Researcher: The target is a Nudix hydrolase domain-containing protein from Candidatus Blackburnbacteria.

Target sequence: MAKRKESQIKVTRHFSAGGAVFRKNHNFREWLLIKPKGTKRWQLPKGKIDRGEKSADTAVREIFEETGVRACVVEKIEDIKYFFVQDGERIFKVVTFYLMKSTDDKDTKIEKQWEDEIEEAVWIAESEALKRLSFKSEKEILRKGINTLGEVG

Starting minibinder: MLYKLSDNIELFYDEEDGIYWLDSYGYYFYATSEQVDNAELKSAQEIKNYMKERFGVDPLDDITYEFIESLDDNEKFDVLYNLLLYLVRLAQ

Predicted structure:
Amino acid sequence: MAKRKESQIKVTRHFSAGGAVFRKNHNFREWLLIKPKGTKRWQLPKGKIDRGEKSADTAVREIFEETGVRACVVEKIEDIKYFFVQDGERIFKVVTFYLMKSTDDKDTKIEKQWEDEIEEAVWIAESEALKRLSFKSEKEILRKGINTLGEVG
Amino acid sequence: MLYKLSDNIELFYDEEDGIYWLDSYGYYFYATSEQVDNAELKSAQEIKNYMKERFGVDPLDDITYEFIESLDDNEKFDVLYNLLLYLVRLAQ
Repeated sequence: MAKRKESQIKVTRHFSAGGAVFRKNHNFREWLLIKPKGTKRWQLPKGKIDRGEKSADTAVREIFEETGVRACVVEKIEDIKYFFVQDGERIFKVVTFYLMKSTDDKDTKIEKQWEDEIEEAVWIAESEALKRLSFKSEKEILRKGINTLGEVG
Repeated sequence: MLYKLSDNIELFYDEEDGIYWLDSYGYYFYATSEQVDNAELKSAQEIKNYMKERFGVDPLDDITYEFIESLDDNEKFDVLYNLLLYLVRLAQ
């Protein structure tokens, strides 16, 4: 029996967490950006919150898994709310973004399990990071993080 | 920026990826150009009529933060999607 499309289609909620991750090199800050495979878009790193996981712990875990960067949470910046359609599903996604500080000096590394999803993970100079990000929502997240930290000098 | 309805409602288009995205009071809606082109309602007037009939709102004047917050997820989706479509049609 054919299902009535509008009366039976429900929006599915997805919850993710991620970070605006910075490091300092003397007089400069750099921010961690990723470029998903198959797109030209630059994004902040983020991933799905696992069952029973706190969103701050998700951010730490996903940053490391996707980029090899070890980072700690400084503070929550904001929840960002997105609607879209994917594979015929209506999705409402909420991403909790944290300001995060890198805790080591090692280069980024995309593990084999992520090579089919992430093309690049790179440190971008603060003066370029805002322009490089593709989404206004994530530019606003980064801008708030920068404002919290203040000028480098 | 493709179209600015107000300080709180802005439409953008990413030519490289073919993605429209709406910012409406901090609620974001993303749609591909293919999704927009294949939408059932084709004209700004059709969309305006639909929004008036279903929600009692004019997309130009009546979409406030309080209105959006009063809606359930399905209604939010429908309103924001049709607002995006409406602004795309006006920008064309």

Modeller: All structures and binding effects here are model predictions, not experimental findings.

Researcher: The binder's Y30 lies against the target's Y82 and F135, with a backbone hydrogen bond to F83. What's the verdict on Y30→L?

Modeller: Favorable: stronger predicted binding, so this becomes the working design. Leucine keeps the backbone bond and gives up the ring's contacts, while the binder's W21 now reaches target Y82. The smaller side chain may let its neighbors settle better.

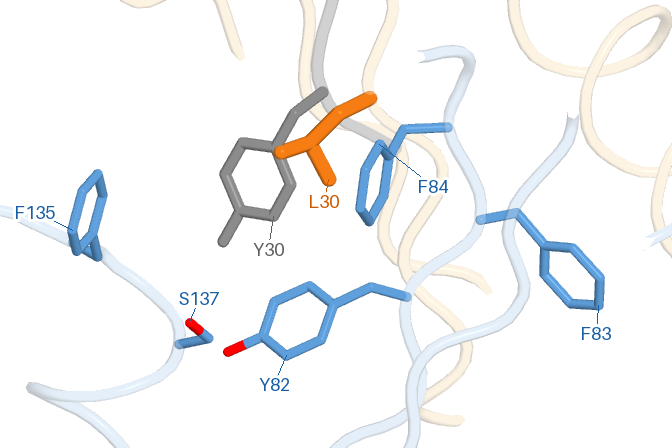
Y30→L near target Y82, F83 and F135, with the old side chain gray, the new one orange and target residues blue. Only one of the repeated predictions is pictured each time, with dashes for its possible hydrogen bonds; some don't hold up in repeat predictions, and the text doesn't count them.

Researcher: Does E16→D/D73→T/F77→M make it stick better? E16 grazes target K40, D73 touches V11 and salt-bridges R13, and F77 contacts V11, F83, V85 and R90.

Modeller: No, predicted binding is worse. D16 still grazes K40, T73 trades the salt bridge for a hydrogen bond, and M77 misses V85. Losing either the charge pair or the ring could be responsible.

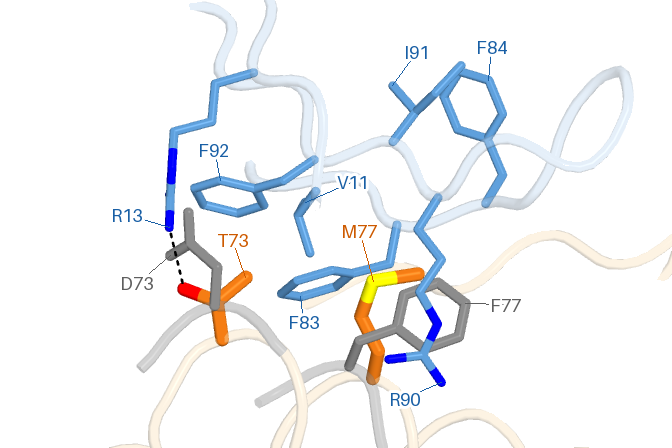
D73→T/F77→M beside target V11, R13, F83 and R90.

Researcher: Binder helix residue E75 has no steady target contact. How does E75→D rank against the working design?

Modeller: They look equivalent in the predictions. Aspartate keeps the charge and makes no lasting contact either, so E75 stays.

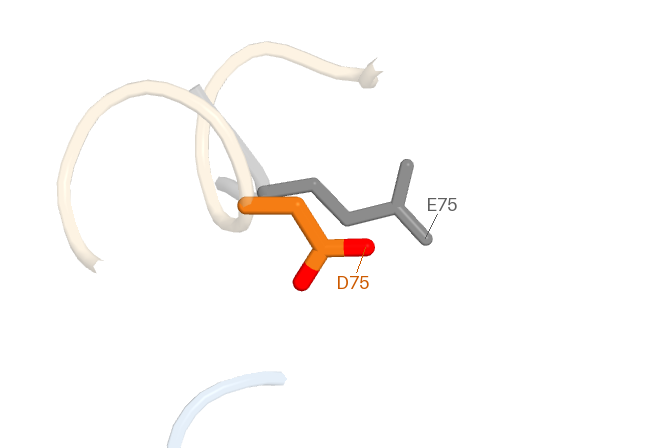
E75→D, with no target residue close enough to draw.

Researcher: Next door, N74 hydrogen-bonds to the backbone of target V11. What about N74→S?

Modeller: No real change is predicted, so it isn't kept. Serine bonds to the backbone of target S7 and I9 instead, apparently an even exchange.

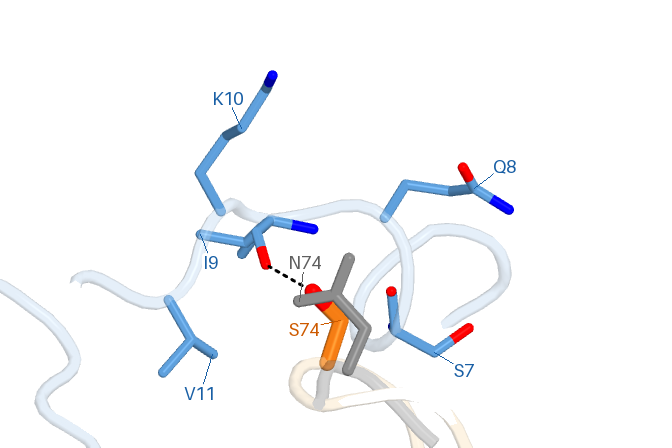
N74→S beside target S7, I9 and V11.

Researcher: Y28, on a binder strand, rests against target I80, Y82 and S137 and pairs backbones with K81 and F83. Does Y28→D help?

Modeller: No, it weakens modelled binding. The backbone pairing survives, but aspartate misses I80 and S137, and binder W21 and Y27 lose contact with target Y82 and F83, respectively. A short, charged side chain probably covers this largely hydrophobic patch poorly.

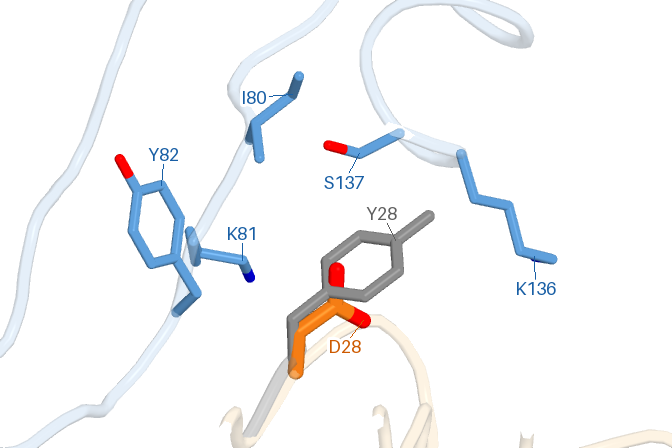
Y28→D beside target I80, Y82 and S137.

Researcher: How does L30→M/K76→L/L80→E compare? L30 has its backbone bond to target F83, and helix residues K76 and L80 both touch that residue.

Modeller: The working design is predicted to bind more strongly. M30 adds contact with target Y82 and L76 still meets F83, but E80 loses its hold. Replacing leucine with a charge beside an aromatic ring is a plausible cause, though it isn't isolated.

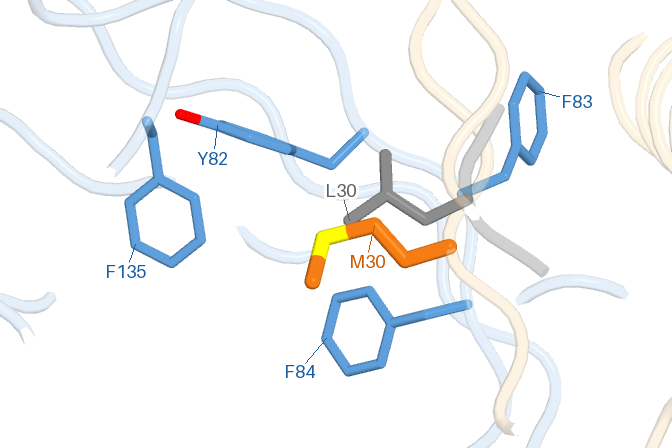
L30→M near target Y82, F83 and F135.

Researcher: What's the verdict on W21→S/Y28→E/K76→Y? W21 touches target Y82 and F135, Y28 covers the I80 patch, and K76 leans on F83.

Modeller: Unfavorable: weaker predicted binding. The binder shifts, S21 has no steady contact, and E28 hydrogen-bonds to S137 but leaves I80. Y76 still meets F83. Removing both aromatic side chains may cost more than the new polar contacts repay.

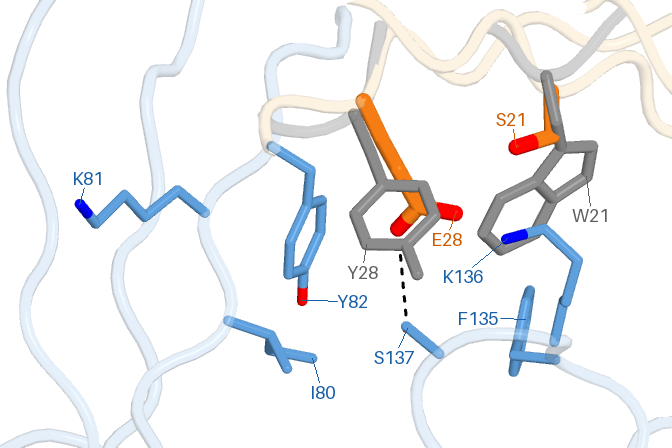
W21→S/Y28→E near target I80, Y82, F135 and S137.

Researcher: Does F77→Q alone improve binding? That ring sits against target V11, F83, V85 and R90.

Modeller: No, predicted binding is far worse. Glutamine keeps F83 and R90 but loses both valines, and the binder shifts position. The large nonpolar ring seems to anchor the helix on this surface.

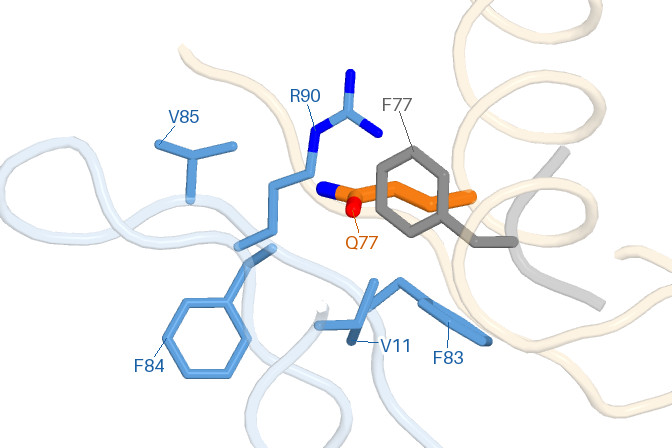
F77→Q among target V11, F83, V85 and R90.

Researcher: Rank D17→S/D73→W/F77→E. D17 and D73 salt-bridge target R41 and R13, respectively, and F77 occupies that same nonpolar site.

Modeller: The working design is far stronger in the predictions. S17 and W73 still touch the arginines but cannot pair charges with them. E77 gains a salt bridge to R90 while losing V85. The result fits a need for the ring, though the lost charge pairs may contribute.

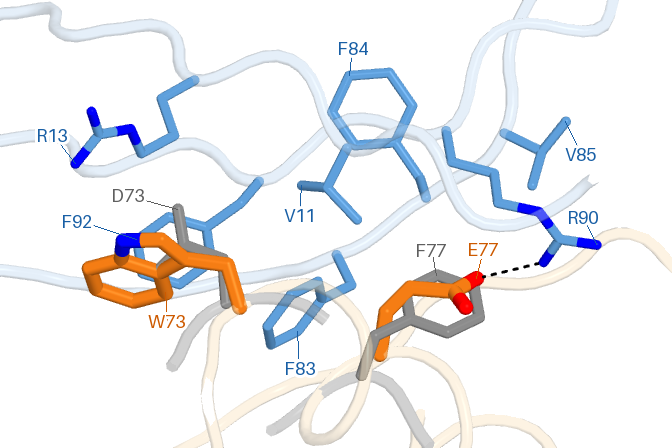
D73→W/F77→E near target R13, F83, R90 and F92.

Researcher: Binder loop residue K42 makes no lasting target contact. What does K42→E do?

Modeller: Little, by prediction, and it isn't kept. Glutamate finds no partner either, which probably explains why reversing the charge hardly matters.

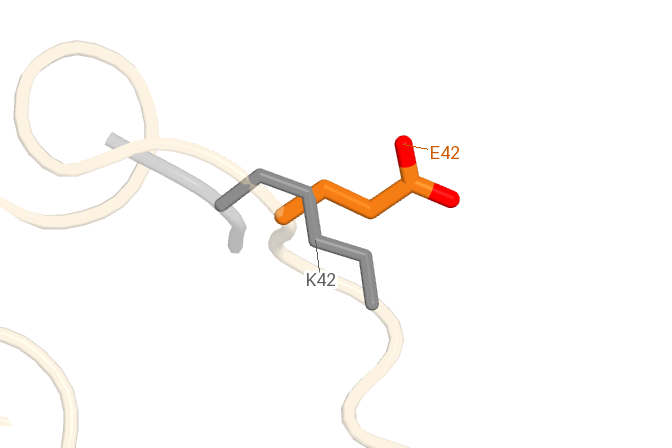
K42→E, with no target residue within drawing range.

Researcher: Would N74→I, in place of the asparagine bonded to target V11, stick better?

Modeller: No, predicted binding stays roughly where it was, and N74 remains. Isoleucine drops the hydrogen bond and touches target K10, suggesting that bond is dispensable.

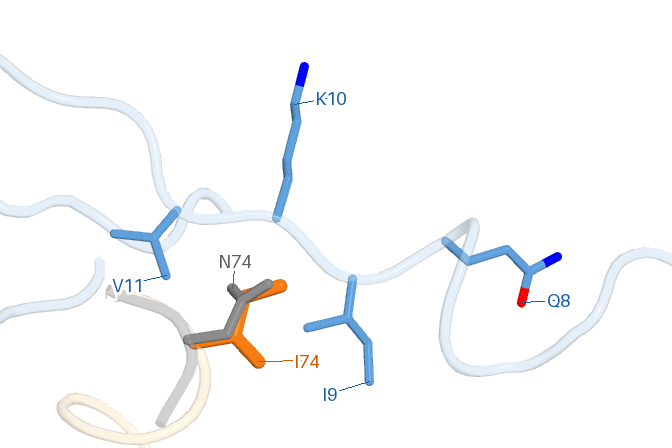
N74→I beside target I9, K10 and V11.

Researcher: How does E16→F/Y27→G/L30→R rank? E16 skims target K40, Y27 lies across K81, F83 and F92, and L30 bonds to F83's backbone.

Modeller: The working design is expected to bind far more strongly. F16 meets K40 and R30 reaches F84, but G27 only brushes K81. The binder shifts, and its F12 leaves target K136. Glycine removes a ring and tends to destabilize strands, making it a suspect, though the other substitutions could share the blame.

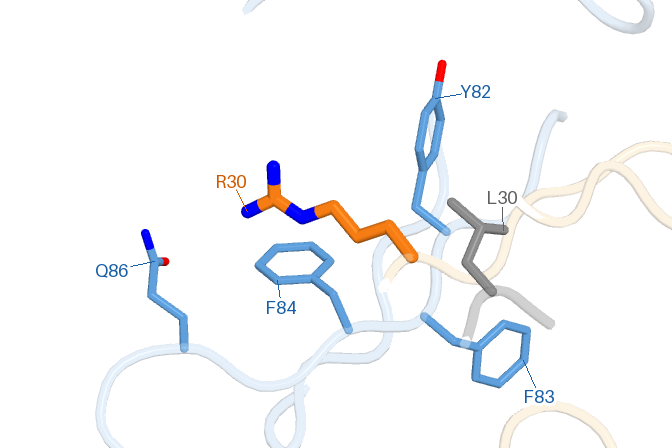
L30→R near target Y82, F83 and F84.

Researcher: What's the verdict on N74→F, which also replaces the side chain bonded to target V11?

Modeller: Indifferent: no real predicted change, so it isn't adopted. The ring touches target E6, I9, V11 and R90, while binder F77 loses V11. The gains and losses may cancel.

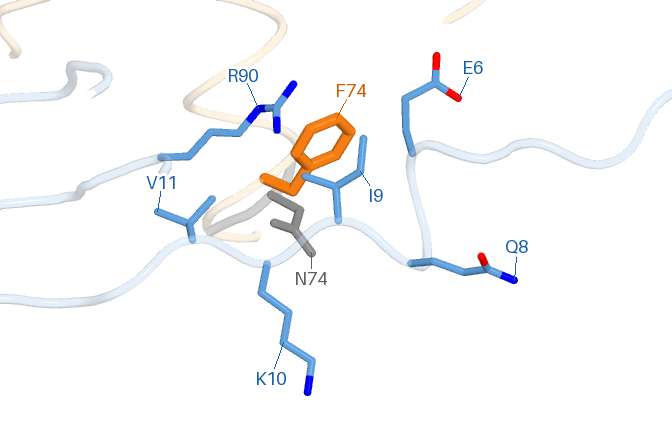
N74→F among target E6, I9, V11 and R90.

Researcher: Does W21→E/N74→S/E75→D help? W21 contacts target Y82 and F135, N74 bonds to V11, and E75 has no steady partner.

Modeller: Yes, predicted binding improves, and this becomes the working design. E21 touches F135 and K136 and hydrogen-bonds to the K136 and S137 backbone and the S137 side chain. S74 bonds to S7 and I9, D75 grazes S7, and binder D17 gains contacts with target T39 and K40.

A carboxylate suits the free backbone NH groups at the start of a helix, where K136 and S137 sit. Since the other substitutions were each neutral alone, E21 is the likeliest contributor, although it never appears on its own.

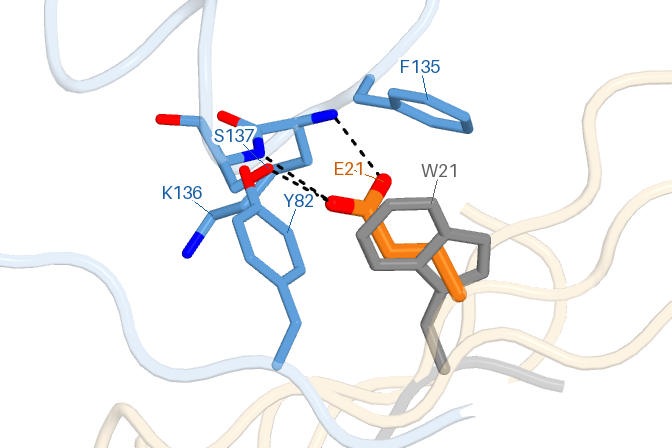
W21→E beside target F135, K136 and S137.

Researcher: Rank E21→W/L30→Y/S74→N. E21 holds the start of that target helix, L30 touches Y82 and bonds to F83, and S74 bonds to S7 and I9.

Modeller: The working design is predicted to be far stronger. W21 only skims target R41, S134 and K136, and binder D17 loses its bonds to the K40 and R41 backbone. Y30 regains F135 and N74 returns to V11. With position 74 so tolerant, the loss probably comes from 21 and 30.

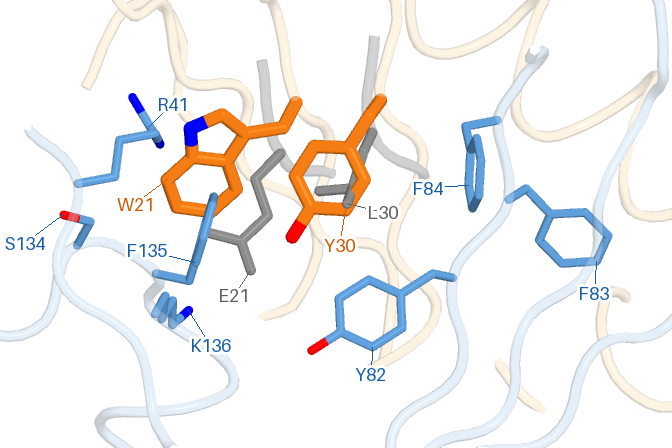
E21→W/L30→Y near target Y82, F135 and K136.

Researcher: Which design comes out best overall?

Modeller: The one carrying W21→E/Y30→L/N74→S/E75→D, predicted to bind far better than the start, with a confidently modelled interface.

Final sequence: MLYKLSDNIELFYDEEDGIYELDSYGYYFLATSEQVDNAELKSAQEIKNYMKERFGVDPLDDITYEFIESLDDSDKFDVLYNLLLYLVRLAQ

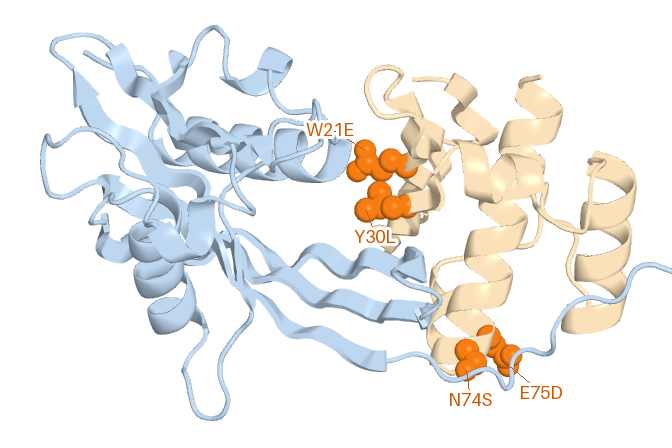
The final complex, with the target pale blue, the binder pale orange and side chains that differ from the start as orange spheres.

Researcher: What does this target want from a binder?

Modeller: The predictions favor a strand that pairs with the target's K81 and F83 backbone, with aromatic side chains at binder positions 27 and 28 and leucine rather than tyrosine at 30. On the binder's helix, they favor phenylalanine at 77 over target V11, F83 and V85, and probably leucine at 80. The single substitutions support 28, 30 and 77 most directly.

Around that core, the predictions favor acidic binder residues: E21 at the start of the target's K136 helix, E10 and D23 paired with K136, D17 with R41, and D73 with R13. Those charge pairs are never tested singly. Binder positions 42, 74 and 75 tolerate the substitutions tried. Avoid trading the rings at 28 and 77 for polar or charged side chains, and be wary of glycine at 27 or a charge at 80.